Reading a Designed Minibinder, One Replacement at a Time

The target is leucine-rich repeat-containing protein 51-like, from Staphylinoidea: MKCQLEKPADFSFMNFKKLKGTKPDTVHTTRIGTPATGESHKFLTRAVWLNNNRLTDIKYVDIFIESILEFPTALAWLDLSFNNIEEIDLSLLKFTNLRILYLHGNNISDVKELLKLKALKLLKTLTVHGNPVYSKKNYRQYLITMMPQIVNLDFTRITDIERNSATALQRVIE
The starting binder, a minibinder of 66 residues: SMTFRELIREFLEKKGFKNPEEVFEKLKDSKDLAELREKLIKIFGPMKGEQIFNDFQAFLWEKENQ

The two are predicted to dock like this:
Amino acid sequence: MKCQLEKPADFSFMNFKKLKGTKPDTVHTTRIGTPATGESHKFLTRAVWLNNNRLTDIKYVDIFIESILEFPTALAWLDLSFNNIEEIDLSLLKFTNLRILYLHGNNISDVKELLKLKALKLLKTLTVHGNPVYSKKNYRQYLITMMPQIVNLDFTRITDIERNSATALQRVIE
Amino acid sequence: SMTFRELIREFLEKKGFKNPEEVFEKLKDSKDLAELREKLIKIFGPMKGEQIFNDFQAFLWEKENQ
Repeated sequence: MKCQLEKPADFSFMNFKKLKGTKPDTVHTTRIGTPATGESHKFLTRAVWLNNNRLTDIKYVDIFIESILEFPTALAWLDLSFNNIEEIDLSLLKFTNLRILYLHGNNISDVKELLKLKALKLLKTLTVHGNPVYSKKNYRQYLITMMPQIVNLDFTRITDIERNSATALQRVIE
Repeated sequence: SMTFRELIREFLEKKGFKNPEEVFEKLKDSKDLAELREKLIKIFGPMKGEQIFNDFQAFLWEKENQ
């Protein structure tokens, strides 16, 4: 199955306040269209957009993804940007094939929440700008050091030179 | 394989902007996604700019799997 060929399932701008008990009947159809569905009438995509909602947490994100995707463990792109998220719920770590995670424009203030993402070994692209943690001195260098799997942070490629410099600095931050 | 500039042009043609060449001239020298995003926000405002940026990323997503 080539789930990567399918456009994202777009649940952006739906005013969701929580994922528990949220069961949308459809996606937005006017911007990027609707992904194909499989035998269970769930979407065949590996990409889910939940940006620009009112989520304060992502508890039950695993249940939500399982309810909408034909192959939930294949989830590779999750956009959670522009919500009110403060913490990375451990249920997110179930999605071990996640490659792209957008968290920009949320309320994450503790860098230790972002360190939970080390468990996502295939994660390549992460965004965190527009969170309180973004204002911490050397946050970028710290994340680069602690998550060697990341190759793009806040839409900017991490070069080998930058990574080597971040490693030298990391002892000062710890 | 297409350059980032060529990807921008193809996207704008598919998206159906009124003035696609004018928009392309403003975006064509973007070196990466961060710069493209900032230009889209400047041109279209924060809400619409972010939406267009997401549409571009969906375009890349589908094209990567061709």
Every structure and every outcome here is computed rather than measured: a model generates the interfaces, and the effects on binding are predicted from them.

1. What happens if two residues on the binder's helix 4 change together, E50K + A58F, so that an acid becomes a base and a very small side chain becomes a large aromatic one? The pair ranks worse than the starting design, which stays the running best. In that design, the binder's Glu50 packs against the target's Phe82, while Ala58 sits against the target's Pro8 and Trp49. With Lys50 and Phe58 in place, the model no longer settles on a clear arrangement, so there are no new contacts to compare. Phenylalanine may simply be too bulky for the space alanine fills, but the two replacements arrive together and the blame can't be divided.

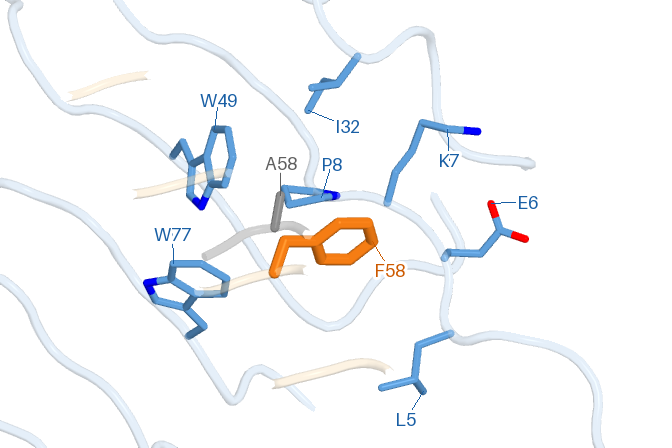
A58F, with the old side chain in gray, the new one in orange and the target's residues, including Pro8 and Trp49, in blue. In every panel, a dashed line is a polar contact in that particular model; the text counts only contacts that most of the models share.

2. Suppose Glu50 becomes greasy instead of basic, and its neighbor shrinks: E50L + Q51S, again on helix 4. Does the binder gain? It ranks worse, and both replacements are dropped. Before the change, Glu50 lies against the target's Phe82. Gln51 touches the target's Phe13 and Arg31, and its backbone also hydrogen-bonds to Arg31. The modelled complex with Leu50 and Ser51 is too uncertain to show what becomes of those contacts. One plausible reason for the drop is that serine, being shorter than glutamine, offers less surface to pack with. What leucine contributes remains unknown.

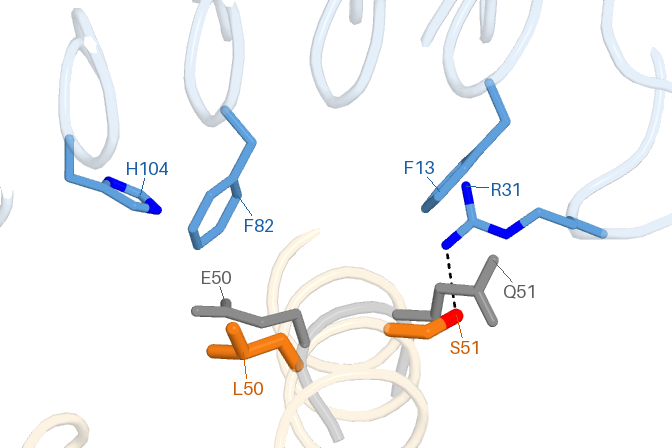
Q51S and E50L, beside the target's Phe13, Arg31 and Phe82.

3. Now take two polar residues farther along helix 4 and make both nonpolar: Q57A + E62M. Is the lost polarity missed? The design ranks better, and both replacements are carried forward in a new running best. Gln57 starts out packed on the target's Trp77 and Tyr102, with a hydrogen bond to Tyr102. Ala57 keeps only the contact with Trp77. At the other position, Glu62 packs on the target's Lys7, and Met62 reaches both Glu6 and Lys7. Nearby, the binder's Trp61 picks up a contact with the target's Ala76. So a hydrogen bond disappears while nonpolar packing grows, and that packing may be what pays. Neither replacement is tested alone, so the credit belongs to the pair.

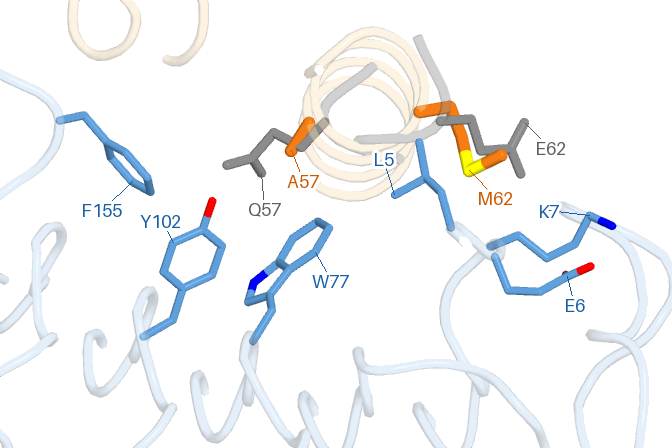
Q57A and E62M, near the target's Glu6, Lys7, Trp77 and Tyr102.

4. What if a polar side chain gives way to a branched nonpolar one, while a neighbor keeps its amide and grows longer by one carbon? That is Q51V + N54Q, both on helix 4. This round ranks far better, and the pair joins the running best. In the modelled complex it starts from, Gln51 packs only on the target's Arg31. Val51 packs on Phe13 as well as Arg31, and its backbone hydrogen-bonds to Arg31. Asn54 had packed on the target's Trp49 and nothing more. Gln54 keeps that contact and adds hydrogen bonds to Arg31, Asn51 and Asp79. The longer amide probably reaches polar partners that asparagine can't, though valine changes at the same time and may share in the gain.

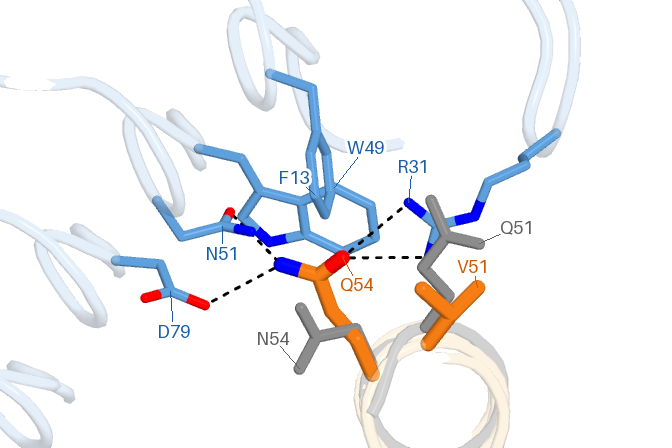
N54Q and Q51V, among the target's Phe13, Arg31, Trp49, Asn51 and Asp79.

5. Can tyrosine do the work of other large side chains near the end of helix 4? The test is D32S + W61Y + M62Y, with the first replacement in a loop. It ranks worse, so the running best keeps Asp32, Trp61 and Met62. Trp61 is the busiest residue here: its side chain hydrogen-bonds to the backbone of the target's Glu6 and packs on Pro8, Arg46, Ala47, Ala76, Trp77 and Ile100. Tyr61 holds on to only Trp77 and Ile100. Tyr62, by contrast, does well on paper, keeping Met62's contacts with Leu5, Glu6 and Lys7 while adding Pro8 and a side-chain hydrogen bond to the backbone of Glu6. Ser32 makes only a faint contact with Phe155, where Asp32 lightly met both Phe155 and Thr156. The smaller ring at position 61 probably costs more than tyrosine earns at 62, but the three move together.

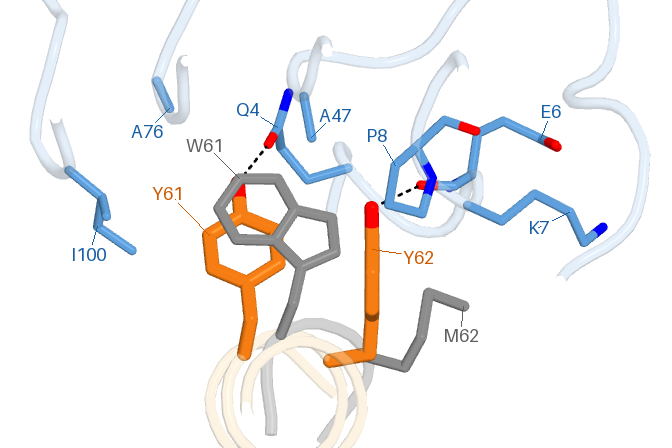
W61Y and M62Y, with the target's Glu6, Lys7, Pro8, Ala47, Ala76 and Ile100.

6. How much depends on aromatic bulk at position 61 and an uncharged amide at 54? Consider L33F + Q54K + W61N, which touches helix 3 once and helix 4 twice. The result ranks far worse, and nothing is kept. The running best has Leu33 packed on the target's Phe155, Gln54 bonded to Arg31, Asn51 and Asp79 while resting on Trp49, and Trp61 covering its broad patch from Pro8 to Ile100. With the replacements, the model gives no dependable placement of the binder, so the individual losses can't be read off. Asparagine is much smaller than tryptophan and can't cover the same area, which is a likely part of the trouble. Lys54 also brings a positive charge to a place where the target has Arg31, but its share can't be separated.

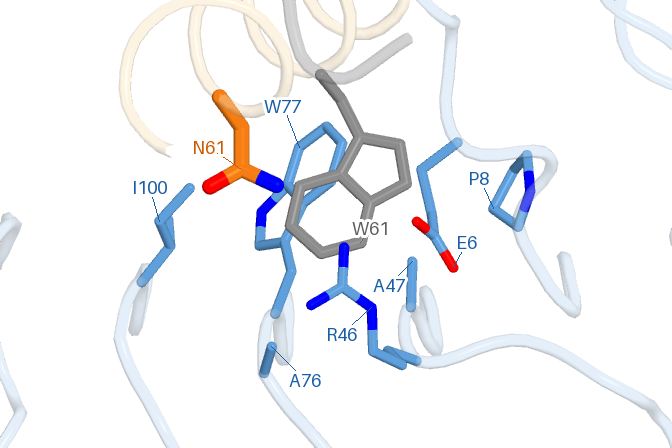
W61N, facing the target's Glu6, Pro8, Arg46, Ala47, Ala76, Trp77 and Ile100.

7. Could a tyrosine at position 54 find hydrogen bonds of its own? It is tried in L33K + Q54Y + N65G, where helix 3 also gains a charge and the end of helix 4 loses a side chain. The design ranks far worse and is set aside. Tyr54 does find new partners, the target's Ser81 and His104, and it packs on Trp49 and Asp79. In exchange, Gln54's hydrogen bonds to Arg31, Asn51 and Asp79 are gone. Lys33 still packs on Phe155, as Leu33 did, while Gly65 has only a weak hold on Leu5 and Ile100 where Asn65 packed on Leu5. Val51 loses its backbone hydrogen bond to Arg31 too. The new bonds seem not to make up for the old network, though three replacements share the result.

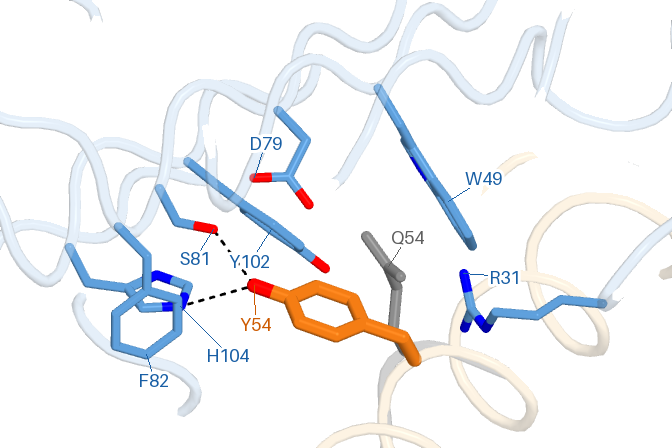
Q54Y, near the target's Arg31, Trp49, Asp79, Ser81 and His104.

8. If tyrosine is one aromatic option at 54, what about the largest? Here the round is Q54W + N65Y, both on helix 4. It ranks far worse, and the running best is unchanged. Trp54 packs on the target's Trp49, Asn51 and Phe82 and keeps a hydrogen bond to Asp79, but those to Arg31 and Asn51 vanish. Tyr65 has no lasting contact with the target, whereas Asn65 packed on Leu5; the binder's Glu64 takes up that contact instead. More aromatic surface at 54 is therefore no remedy here, perhaps because tryptophan can't satisfy as many polar neighbors as glutamine does. Tyr65 may add to the fall.

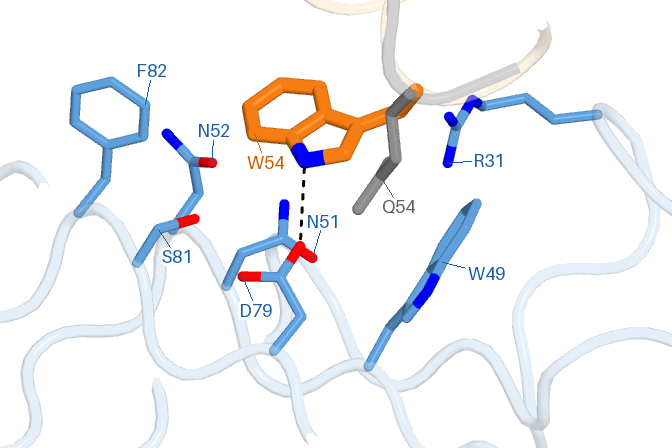
Q54W, among the target's Arg31, Trp49, Asn51, Asp79 and Phe82.

9. Is there room for a little more grease at the end of the binder? A58V + Q66L enlarges a small residue on helix 4 and makes the final residue, in a loop, nonpolar. The answer is a draw: the design ranks about the same, and the running best keeps Ala58 and Gln66. Val58 packs on the target's Pro8 and Trp49, where Ala58 in this model touches Trp49 alone. Leu66 swaps Gln66's contact with Leu5 for contacts with Trp77 and Ile100. Elsewhere, Asp32 gains a hydrogen bond to Thr156 and Glu64 a contact with Leu5, while Val51 loses its backbone hydrogen bond to Arg31. These gains and losses may roughly cancel.

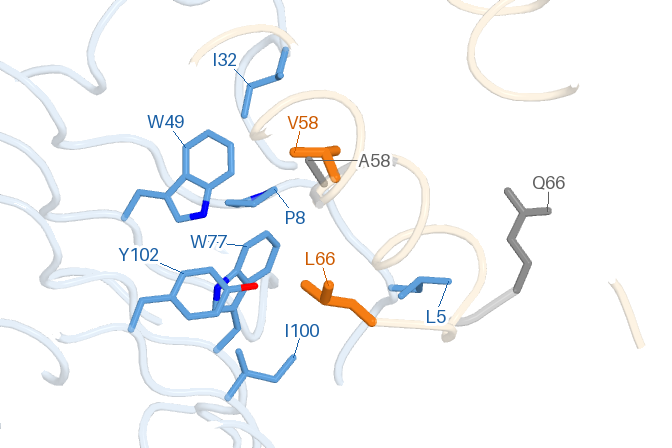
A58V and Q66L, with the target's Leu5, Pro8, Trp49, Trp77 and Ile100.

10. Does helix 3 need its arginine, and does helix 4 need a ring at position 53? The replacements are R37Y + F53M + Q66K. Again the design ranks about the same, and none of the three is carried forward. Arg37 packs on the target's His129 and Phe155; Tyr37 does likewise and adds a hydrogen bond to His129. Met53 stays packed on Phe155, just as Phe53 was. Lys66 has a weaker contact with Leu5 than Gln66 had. With the main contacts preserved, a level result is unsurprising, and it suggests that nonpolar character at 53 may count for more than a ring.

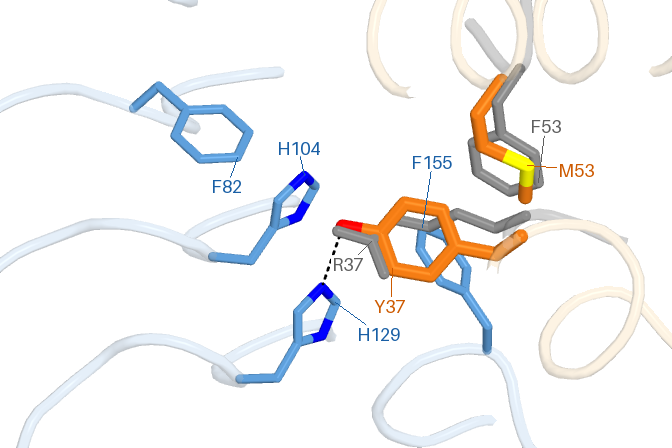
R37Y and F53M, beside the target's His129 and Phe155.

11. What can be expected when two of three replacements lie away from the target? Take P20V + I41K + F53L, on helices 2, 3 and 4 in turn. This one ranks better, and all three enter the running best. Neither Pro20 nor Ile41 has a steady contact with the target, and neither do Val20 and Lys41. Leu53 packs on the target's Phe155, as Phe53 did. The one recorded gain is a hydrogen bond from Asp32 to Thr156, yet the same bond appears in round 9 without any rise in rank. The contacts thus don't explain the improvement, and it can't be assigned to any one of the three.

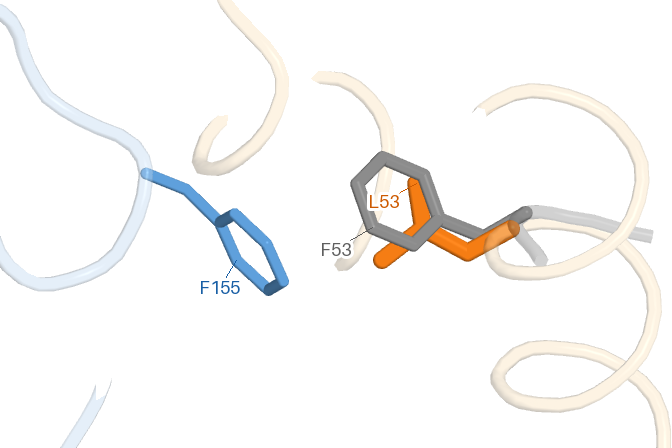
F53L, against the target's Phe155.

12. Would an acid at position 51 do better, given that the target's Arg31 is right there? The round is A34G + E50R + V51D, with one replacement on helix 3 and two on helix 4. It ranks worse, and the running best stands. Asp51 does form a salt bridge with Arg31, still packs on it and keeps the backbone hydrogen bond, but it gives up Val51's contact with Phe13. Arg50 packs on Phe82 as Glu50 did. Gly34, lacking a side chain, only grazes Phe155, where Ala34 packed properly. An added charge pair may not repay the nonpolar contacts lost, although the round can't say which loss matters most.

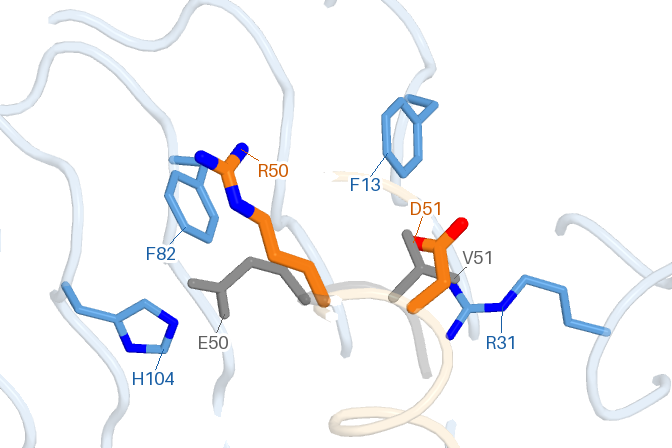
V51D and E50R, near the target's Phe13, Arg31 and Phe82.

13. How does the interface respond when a greasy residue becomes an acid and an acid becomes neutral? That is L53E + D55Q on helix 4. The design ranks far worse, and both replacements are discarded. Leu53 had packed on the target's Phe155; Glu53 has no steady contact at all. Asp55 had a salt bridge with Arg31; the Gln55 side chain instead hydrogen-bonds to Arg31's backbone. The damage spreads, as Asp32 loses its bond to Thr156, Arg37 its packing on Phe155 and Val51 its contact with Phe13. A charged side chain is a poor match for an aromatic ring like Phe155, which probably accounts for some of the fall, with the lost salt bridge a possible contributor.

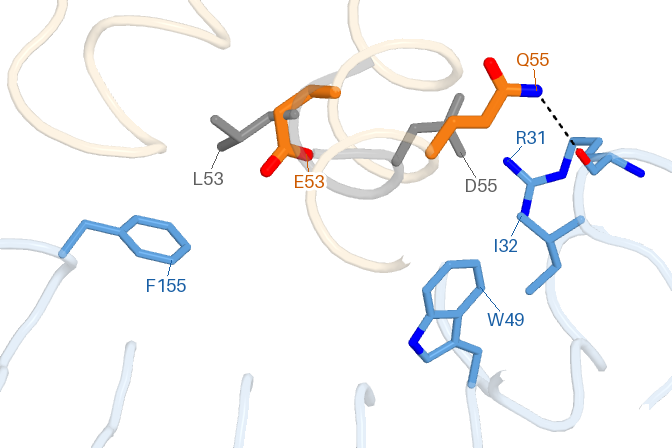
D55Q and L53E, with the target's Arg31 and Phe155.

14. Can bulk replace charge at position 55? Try L33I + D55W, which also exchanges one greasy residue for its isomer on helix 3. It ranks worse, so Leu33 and Asp55 remain. Ile33 packs on the target's Phe155 just as Leu33 did. Trp55, however, has no salt bridge with Arg31 and only skims Arg31 and Ile32. Val51 also loses its packing on Arg31 and its backbone hydrogen bond there, and Asp32 loses its bond to Thr156. Losing the negative charge opposite Arg31 is the likeliest cause, though Ile33 can't be ruled out.

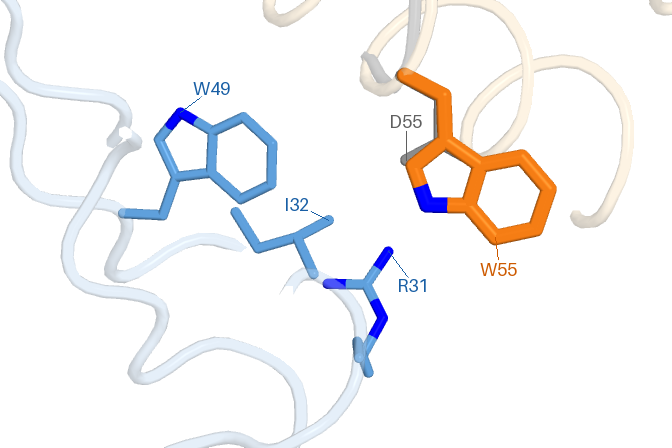
D55W, beside the target's Arg31 and Ile32.

15. Does tyrosine at 54 fare differently in other company? It returns in Q54Y + Q66W, the second replacement being at the chain's end. The design ranks worse, and Gln54 and Gln66 stay. Tyr54 makes plenty of contacts: it packs on the target's Trp49, Asn51, Asp79 and His104 and hydrogen-bonds to Asp79, Ser81 and His104. What it lacks is Gln54's hydrogen bonds to Arg31 and Asn51. Trp66 loses even the slight touch Gln66 had on Leu5, and Val51 drops its contact with Phe13. Which contacts are made may matter more than how many, but Trp66 blurs the comparison.

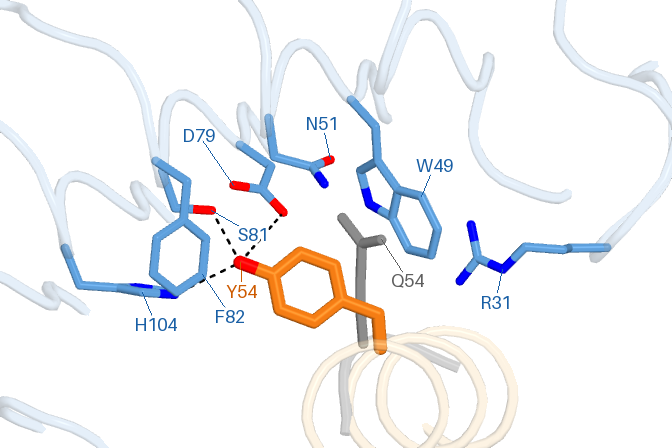
Q54Y, among the target's Arg31, Trp49, Asn51, Asp79, Ser81 and His104.

16. If charge matters at 55, does the length of the acid matter too? D55E is paired with K15A on helix 1. The design ranks about the same, and the running best is retained. Glu55 keeps the salt bridge with the target's Arg31 that Asp55 makes. Lys15 had only a glancing contact with Arg31, and Ala15 has none. Since the negative charge is preserved, the level result makes sense, and either acid appears acceptable.

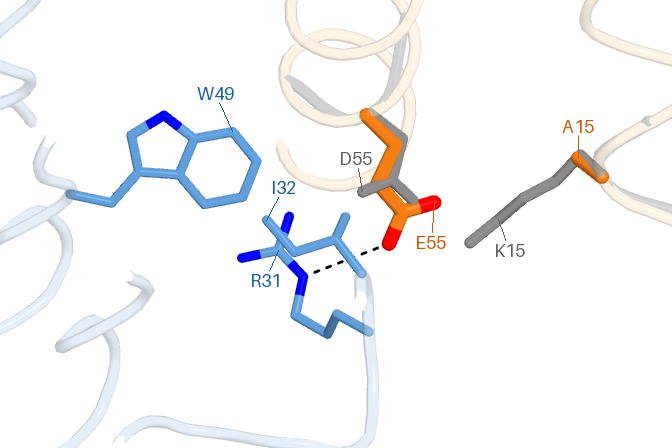
D55E and K15A, near the target's Arg31.

The overall best is the design from round 11, which ranks far better than the start. It carries Q57A + E62M + Q51V + N54Q + P20V + I41K + F53L: SMTFRELIREFLEKKGFKNVEEVFEKLKDSKDLAELREKLKKIFGPMKGEVILQDFAAFLWMKENQ

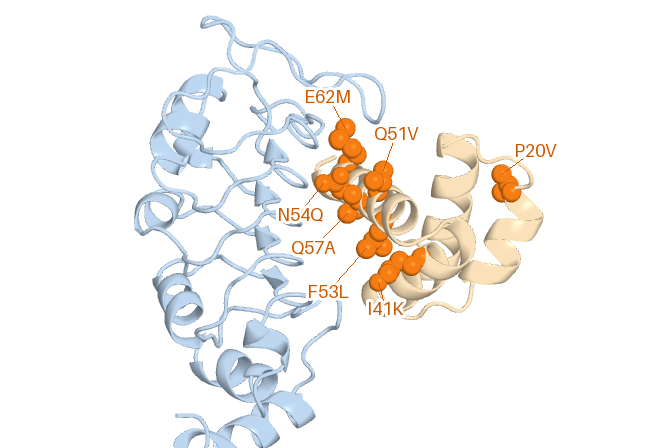
The whole final complex, with the target in pale blue, the binder in pale orange and the side chains that differ from the start as orange spheres.

What, then, does this target want from a binder? The predictions favor a helix 4 that alternates greasy contacts with a few well-placed polar ones. At 54 they favor glutamine, which bonds to the target's Arg31, Asn51 and Asp79; lysine, tyrosine and tryptophan all appear in losing rounds, always with partners. At 55 they favor an acid facing Arg31, either aspartate or glutamate. At 51 valine suits Phe13 and Arg31, while serine and aspartate sit in rounds that fall.

Trp61 covers the widest patch, and both tyrosine and asparagine there coincide with losses. Position 53 wants a nonpolar side chain against Phe155: leucine, methionine and phenylalanine all keep that contact, and glutamate doesn't. Leu33 and Ala34 meet the same phenylalanine, and no round that changes either one gains. Met62 and Ala57 arrive together in a round that improves, so their separate worth is open. At 58 a small residue looks safest, with valine tolerated and phenylalanine doubtful.

Some places are more forgiving. Tyrosine at 37 and leucine or lysine at 66 leave the rank about level, while Glu50 has no successful substitute so far. The predictions advise against putting a charge opposite Phe155 at 53, removing the acid at 55, shrinking Trp61, or trading Gln54's hydrogen bonds for aromatic bulk. Since most of these replacements were made in company, each is best taken as a lead to test alone.